# Side-chain swaps in an antibody Fv against ribosomal protein L29

The target is Enterococcus L29, a protein of the 50S ribosomal subunit. The sequence used, which may cover only one domain, is: MSYTPKQEILIRELATEKIQDLQHLLHDKRGSLSDRQRETSNRDLKDYQELLYQNRLNLYTEKR

The binder is an antibody Fv that starts as: VH: EVQLVQSGAEVKKPGESLKISCKGSGYSFTRGLIGWVRQMPGKGLEWMGYIKPKNDKTRYSEKFKVQVTISADKSISTAYLQWSSLKASDTAMYYCARDDIEQVAVQVLHVWGQGTLVTVSS VL: DIVMTQTPLSLSVTPGQPASISCRSSQSVLDSEGLNYLHWYLQKPGQSPQLLIYEASNRLSGVPDRFSGSGSGTDFTLKISRVEAEDVGVYYCMQSVTVPATFGQGTKVEIK

Structure prediction before any mutation:
């Protein structure tokens, strides 16, 4: 799917925010998570990190 | 384990062609960029260029733009660096390198190949 | 091209003493997100380069905490709080904010 430059910036901002929330959950609140919740949160974190990386990669290669 | 394994050392004469390889494993090869770095004997690191294997987009340092070709074959997870006509000044160590997903930063050379020594002498 | 200038080019350090390496870029290495695309590598004798610090100050997992990076825009510093024998090698800064990416000249660190 191809997004406009403005949409790419929004995706970056949302992904960054979600990554921070998940990192806080996994590092600062780990004791409140079940094993399944921890696994799901780690998978979600990986998925948002991949989204952010691909967003940055597209901007890097399309503008440079 | 994410790895980049390069082809073995080469001894060539000026004017000969050469294609060296960099095979990736342990990750999705079409994710990210593969960069090439030259290190002449006793010298520092020089960024040569990259390829985006997903669509074969390449970018080169001006210094290397007409001297080498960067390519990839994603069916075998391999990037290439090639010369059509080697010069003695091409004698160097050549590294391939790539980003790692977990740092989310583009063109941060985290995973490096072991290097391919190319010696060009008459 | 962005020129990366390292100082000093050579450093001889007594074990256990601190070391500091400077990297200055001819243009800002900040991107549109405010990230400093400035990275530090160590090449130990006979080895491939290895990443130590990415985005100016983020230490890669597994890198000892005696290594720290700081700076923004055009002036960056790598510090080693207590140099150990395993820290010998050549340190490089690299910017990747624009194409071509460029390395500094390298700083050779030796134990005296």
């Amino acid at each position: 799917m191809s997004y406009t430059p403005k949409q790419e910036i929004l995706i970056r901002e949302l992904a960054t925010e979600k990554i921070q929330d998940l990192q806080h959950l996994l590092h600062d609140k780990r004791g409140s998570l079940s094993d399944r919740q921890r696994e799901t949160s780690n998978r979600d974190l990986k998925d948002y990190q991949e989204l952010l990386y691909q967003n940055r990669l597209n901007l890097y290669t399309e503008k440079r | 384990e994410v790895q980049l394994v390069q082809s073995g050392a080469e001894v060539k004469k000026p004017g000969e062609s050469l294609k060296i390889s960099c095979k990736g494993s342990g990750y999705s090869f079409t994710r990210g960029l593969i960069g090439w770095v030259r290190q002449m004997p006793g010298k520092g690191l020089e960024w040569m260029g990259y390829i985006k294997p997903k669509n074969d987009k390449t970018r080169y340092s001006e210094k290397f733009k007409v001297q080498v070709t960067i390519s990839a074959d994603k069916s075998i997870s391999t990037a290439y660096l090639q010369w059509s006509s080697l010069k003695a000044s091409d004698t160097a160590m050549y590294y391939c390198a790539r980003d790692d997903i977990e740092q989310v930063a583009v063109q941060v050379l985290h995973v490096w190949g072991q290097g391919t020594l190319v010696t060009v002498s008459s | 091209d962005i020129v990366m200038t390292q100082t000093p080019l050579s450093l001889s350090v007594t074990p256990g003493q601190p070391a500091s390496i400077s990297c200055r870029s001819s243009q800002s290495v900040l991107d549109s997100e405010g990230l400093n695309y400035l990275h530090w590598y160590l090449q130990k004798p006979g080895q491939s380069p290895q990443l130590l610090i990415y985005e100016a100050s983020n230490r890669l997992s597994g890198v000892p905490d005696r290594f720290s990076g700081s700076g923004s825009g055009t002036d960056f510093t790598l510090k080693i709080s207590r140099v150990e024998a395993e820290d010998v090698g050549v340190y490089y800064c690299m910017q990747s904010v624009t194409v071509p990416a460029t390395f500094g000249q390298g700083t050779k660190v030796e134990i005296k």

The site is mostly helical. Target Tyr53, Leu57 and Tyr60 form an aromatic and aliphatic ridge, bordered by polar and charged residues including Gln49, Glu50, Arg12 and Arg56. Numbering is sequential along each chain and follows no antibody scheme. All structures and binding outcomes here are computed rather than measured.

## Heavy-chain G32F/L33Y/V106F, light-chain S96N

Heavy-chain Leu33 and Val106 both rest against target Leu57 and Tyr60, while heavy-chain Gly32 and light-chain Ser96 only graze the ridge. Once these swaps are introduced, the Fv is predicted to become a far weaker binder, with no reliable pose. Three added rings may overcrowd the interface, and the starting design remains the current lead.

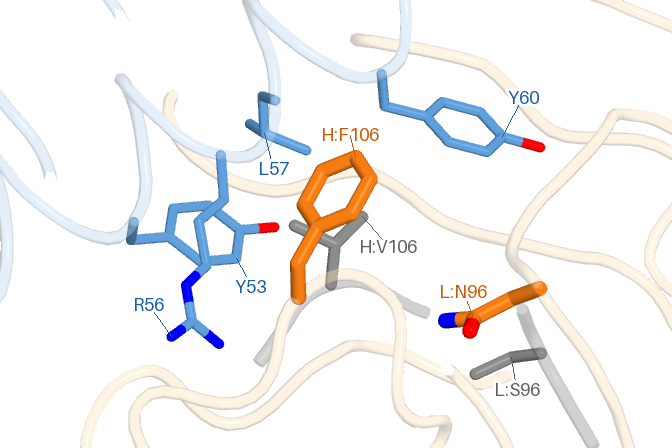
Heavy-chain V106F and light-chain S96N, with old side chains gray, new ones orange, and target Tyr53, Arg56, Leu57 and Tyr60 blue. Each close-up shows one of several predicted models, with close polar atoms joined by dashes; the text follows the consensus of the predictions, so the two can differ.

## Heavy-chain D99S, light-chain S32T/S96D

Heavy-chain Asp99 hydrogen-bonds to target Tyr53. Light-chain Ser32 has no lasting contact, and Ser96 brushes target Tyr60. Assuming the binder acquires these swaps, the complex is expected to be less stable. It cannot be modelled confidently, but serine may be too short to replace the aspartate's bond.

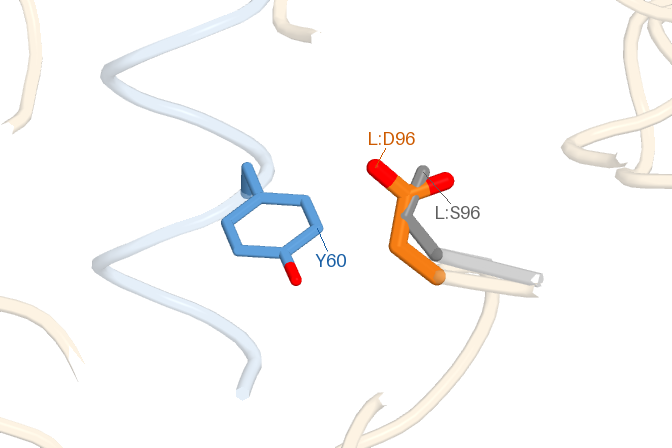
Light-chain S96D beside target Tyr60, overlaid on the earlier pose.

## Heavy-chain V106F, light-chain E33W/S96L

Light-chain Glu33 forms salt bridges with target Arg12 and Arg56, while heavy-chain Val106 covers the ridge and light-chain Ser96 skirts it. This variant's predicted binding falls far below the current lead's. No dependable pose emerges; lost charge pairing and excess bulk are both plausible causes.

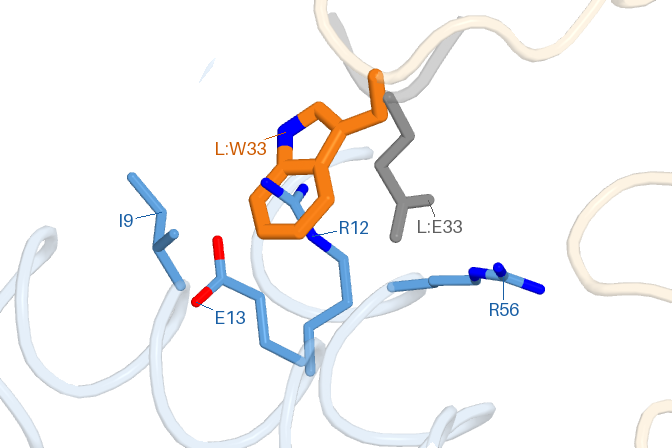
Light-chain E33W near target Arg12 and Arg56, overlaid on the earlier pose.

## Heavy-chain R31S/G32V/V106P

Heavy-chain Arg31 pairs with target Glu50, Gly32 skims the ridge, and Val106 contacts target Tyr53, Arg56, Leu57 and Tyr60. With these swaps, the Fv is predicted to bind more tightly and becomes the current lead.

Heavy-chain Val32 now packs against target Tyr53, the Ser31 backbone bonds to target Gln54, and Pro106 lies on target Arg56, Leu57 and Tyr60. Valine may fill a gap while proline stiffens its loop, together outweighing the lost salt bridge.

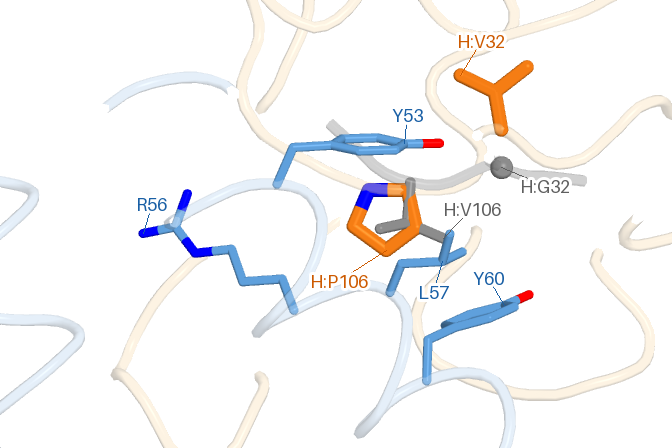
Heavy-chain G32V/V106P with target Tyr53, Arg56, Leu57 and Tyr60.

## Heavy-chain V32S/D99W, light-chain E33Y/S96I

Heavy-chain Val32 and Asp99 hold target Tyr53, light-chain Glu33 engages the arginines, and light-chain Ser96 is peripheral. With these replaced, the complex is expected to be much less stable, and its geometry is uncertain. Removing both carboxylates probably costs important polar contacts.

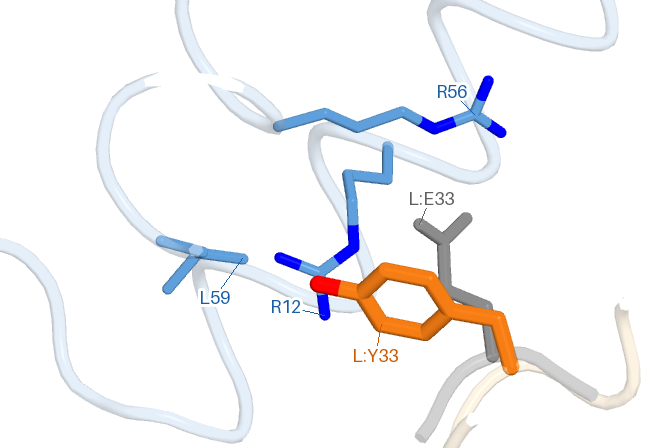
Light-chain E33Y near target Arg12, Arg56 and Leu59, overlaid on the earlier pose.

## Heavy-chain V32G/I101P, light-chain E33D

Heavy-chain Val32 and Ile101 share target Tyr53, with Ile101 also reaching target Glu50, and light-chain Glu33 bridges the arginines. The variant greatly underperforms the current lead in predicted binding. It has no trustworthy pose, though glycine would remove packing and aspartate would shorten the acid's reach.

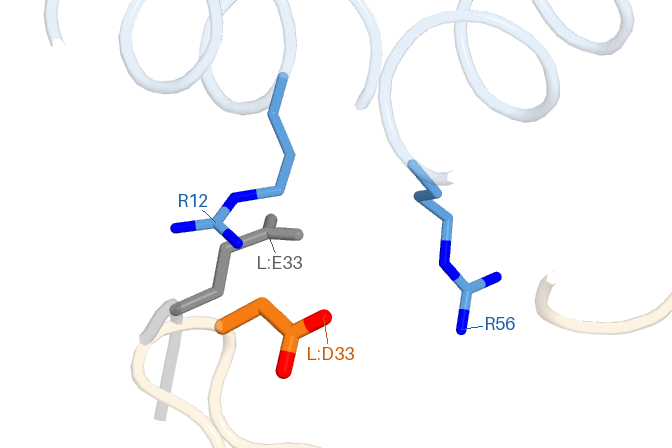
Light-chain E33D with target Arg12 and Arg56.

## Heavy-chain K52Y/I101P/Q107G

Heavy-chain Lys52 touches target Leu57 and bonds to target Asn58. Heavy-chain Ile101 meets target Glu50 and Tyr53, and heavy-chain Gln107 meets target Tyr60. Once all three are swapped, the Fv is modelled as a weaker binder.

The new tyrosine bonds to target Gln54 and proline keeps isoleucine's partners, but glycine scarcely reaches target Tyr60. That lost packing is a likely cost.

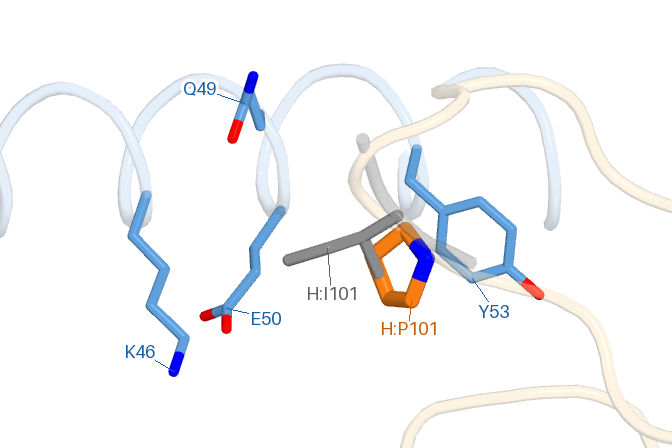
Heavy-chain I101P with target Lys46, Gln49, Glu50 and Tyr53.

## Heavy-chain V32G/K52Y, light-chain V97L

Heavy-chain Val32 and Lys52 lie against target Tyr53 and Leu57 respectively, and the light-chain Val97 backbone bonds to target Lys63. Given these swaps, the complex is predicted to be far less stable. No pose is convincing, but the loss of heavy-chain Val32 is again a suspect.

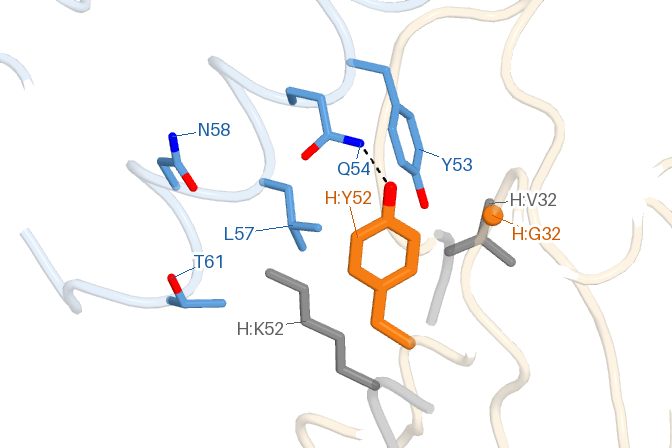
Heavy-chain V32G/K52Y with target Tyr53, Gln54, Leu57 and Asn58.

## Heavy-chain L33H, light-chain S96N/V97L

Heavy-chain Leu33 nestles among target Leu57, Tyr60 and Thr61. Light-chain Ser96 grazes the ridge, and Val97 bonds to target Lys63. This variant's computed binding trails the current lead's by a wide margin, without a settled pose. Histidine's polar ring may fit poorly in leucine's largely hydrophobic niche.

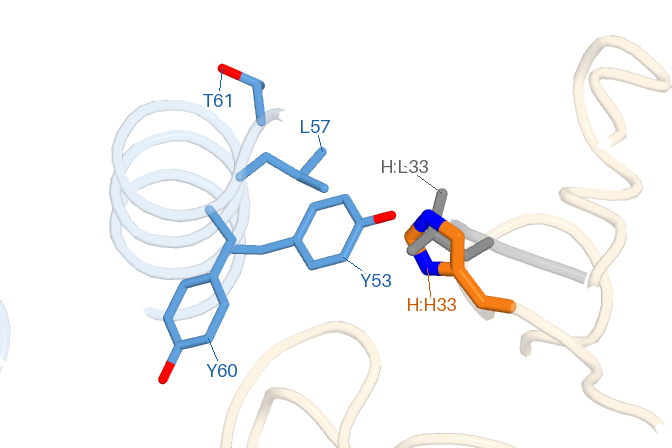
Heavy-chain L33H with target Tyr53, Leu57, Tyr60 and Thr61.

## Heavy-chain S28D/K52H/I101P/V104Q

On the heavy chain, Ser28 has no steady partner, Lys52 contacts target Leu57 and Asn58, Ile101 contacts target Glu50 and Tyr53, and Val104 contacts target Gln49, Leu52 and, through its backbone, Arg56. Once these swaps are made, the Fv becomes a tighter binder in prediction and takes over as the current lead.

The new residues keep the same partners, except that His52 lacks the bond to target Asn58, so their contacts do not explain the gain. Proline may help preorganize the loop.

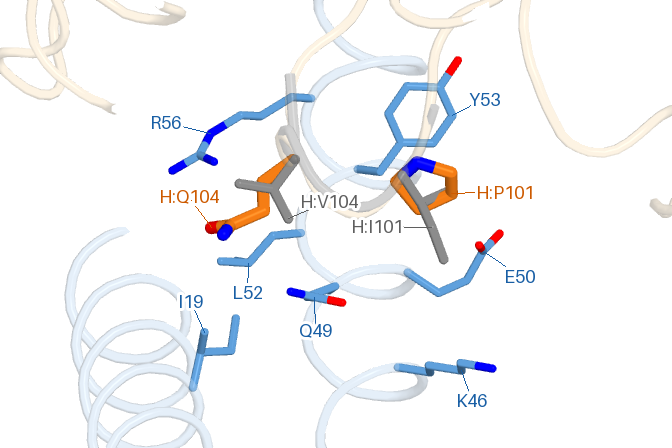
Heavy-chain I101P/V104Q with target Gln49, Glu50, Leu52, Tyr53 and Arg56.

## Heavy-chain V32G/P101V/E102Q/Q104V

Heavy-chain Val32 and Pro101 press on target Tyr53, Glu102 brushes target Gln49, and Gln104 lies against target Gln49 and Leu52. Should the binder acquire these swaps, the complex is expected to be far less stable. Its structure is unresolved, but packing around target Tyr53 and loop rigidity could both suffer.

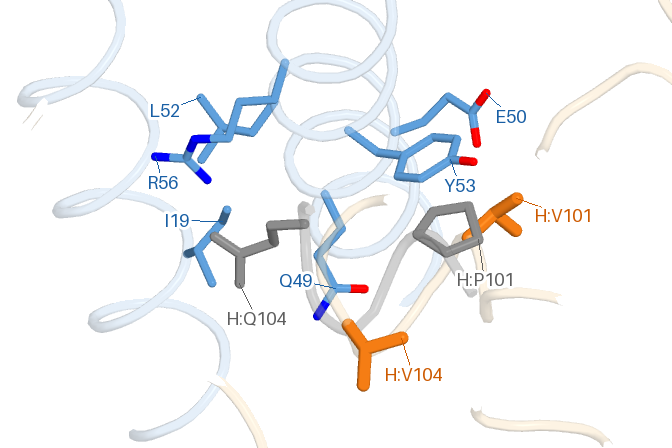
Heavy-chain P101V/Q104V near target Gln49, Glu50, Leu52 and Tyr53, overlaid on the earlier pose.

## Heavy-chain H52Y/A105L, light-chain S96T/V99I

Heavy-chain His52 touches target Leu57, and Ala105 skims target Tyr53 and Arg56. Light-chain Val99 contacts target Tyr60, which light-chain Ser96 only grazes. The variant's predicted binding parallels that of the current lead, which is retained.

Heavy-chain Tyr52 bonds to target Gln54 and Leu105 packs against target Arg56, while heavy-chain Leu33 loses target Thr61. The conservative light-chain swaps preserve their contacts. Gains and losses may simply cancel.

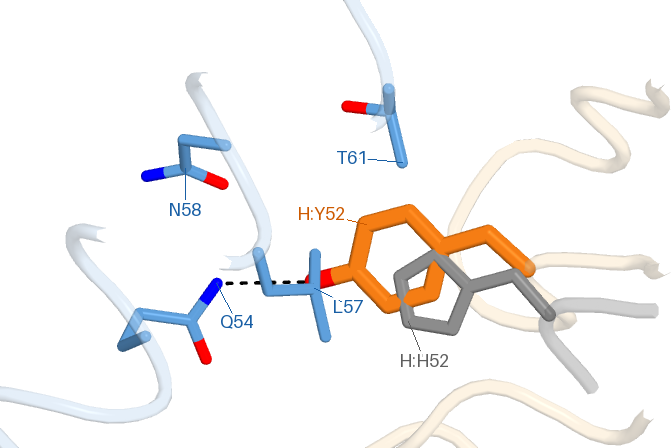
Heavy-chain H52Y with target Gln54, Leu57, Asn58 and Thr61.

## Heavy-chain S31Y/L33F/D99S

The heavy-chain Ser31 backbone bonds to target Gln54. Heavy-chain Leu33 covers the ridge, and both its backbone and Asp99 bond to target Tyr53. With these swaps, the Fv is predicted to become a much weaker binder and cannot be placed reliably. Aromatic crowding or the missing carboxylate could be responsible.

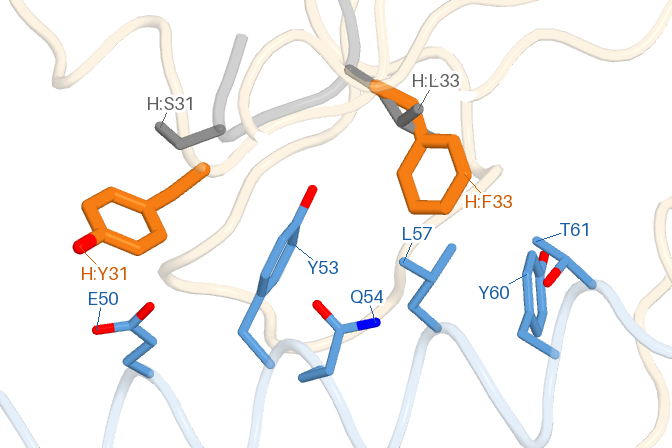
Heavy-chain S31Y/L33F with target Tyr53, Gln54, Leu57 and Tyr60.

## Heavy-chain H110A, light-chain Y37W/V97L

In the current lead, heavy-chain His110 and light-chain Val97 lack persistent contacts, and light-chain Tyr37 just reaches target Arg56. Assuming these swaps, the complex is predicted to be more stable, and the variant becomes the current lead.

Light-chain Trp37 packs against target Tyr60, which also gains a bond from the light-chain Ser96 backbone and a glancing touch from Leu97. Heavy-chain Ala110 stays out of contact. The broad indole plausibly helps enclose the tyrosine, although it is not tested alone.

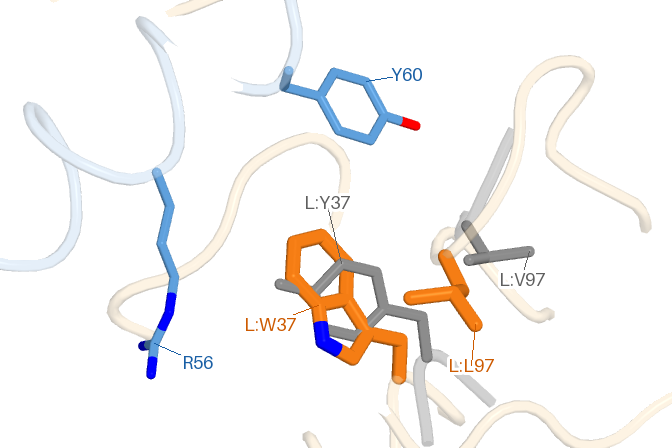
Light-chain Y37W/V97L with target Arg56 and Tyr60.

## Heavy-chain D56S/E102Y/A105S

Heavy-chain Asp56 has no regular partner, Glu102 now rests on target Gln49, and Ala105 skims target Tyr53 and Arg56. This variant underperforms the current lead in predicted binding.

Heavy-chain Tyr102 spreads over target Lys46, Gln49 and Glu50, and target Arg56 gains polar contacts. However, heavy-chain Pro101 loses target Glu50 and Tyr53, and heavy-chain Gln104 loses target Gln49. The ring may win its contacts by displacing its neighbours.

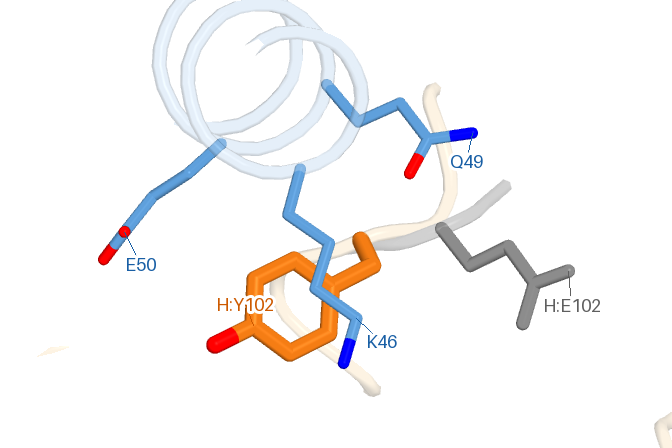
Heavy-chain E102Y with target Lys46, Gln49 and Glu50.

## Heavy-chain E102Q, light-chain E33D/W37Y

Heavy-chain Glu102 contacts target Gln49, light-chain Glu33 bridges the arginines, and light-chain Trp37 lies against target Tyr60. Once these are swapped, the Fv is expected to bind more weakly, so the current lead stands.

Heavy-chain Gln102 adds a backbone bond to target Gln49, but light-chain Asp33 loses the salt bridges, and light-chain Tyr37 and Ser96 give up their packing and bond to target Tyr60. Aspartate appears to have the charge without the necessary reach.

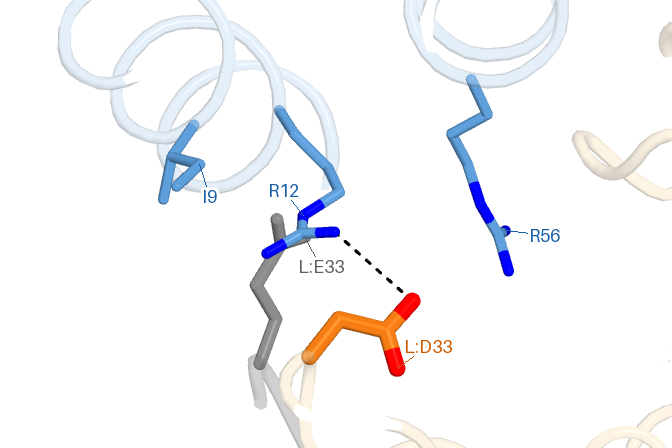
Light-chain E33D with target Ile9, Arg12 and Arg56.

## The resulting design and the target's preferences

The best design from these rounds carries heavy-chain S28D/R31S/G32V/K52H/I101P/V104Q/V106P/H110A and light-chain Y37W/V97L. It is predicted to bind far better than the start, with moderate confidence in the modelled interface.

Its sequence is: VH: EVQLVQSGAEVKKPGESLKISCKGSGYDFTSVLIGWVRQMPGKGLEWMGYIHPKNDKTRYSEKFKVQVTISADKSISTAYLQWSSLKASDTAMYYCARDDPEQQAPQVLAVWGQGTLVTVSS VL: DIVMTQTPLSLSVTPGQPASISCRSSQSVLDSEGLNWLHWYLQKPGQSPQLLIYEASNRLSGVPDRFSGSGSGTDFTLKISRVEAEDVGVYYCMQSLTVPATFGQGTKVEIK

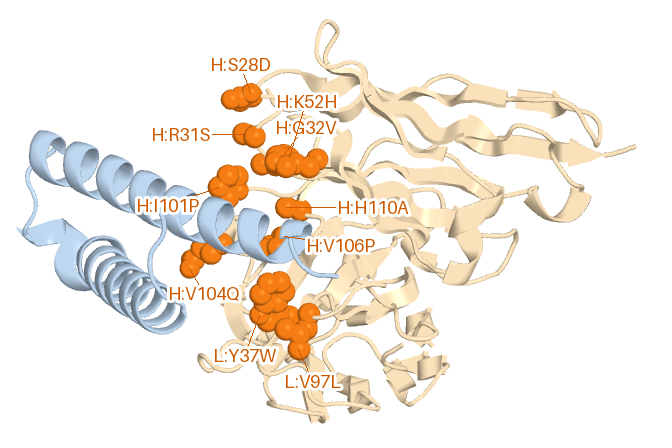
The whole complex, with the target pale blue, the binder pale orange and side chains changed from the start as orange spheres.

Because the swaps come in groups, preferences at single positions are inferences. The predictions favor compact nonpolar side chains along the target ridge: heavy-chain Val32 and Pro101 at target Tyr53, and heavy-chain Leu33 and Pro106 toward target Tyr60, where light-chain Trp37 supplies a larger surface. They also favor two acids, heavy-chain Asp99 to bond with target Tyr53 and light-chain Glu33 to reach target Arg12 and Arg56.

They disfavor aromatic rings at heavy-chain positions 33, 102 and 106, shrinking heavy-chain Val32 or Gln107, and replacing either acid, even light-chain glutamate with aspartate. New contacts appear to help little when they come at the expense of packing on target Tyr53 and Tyr60.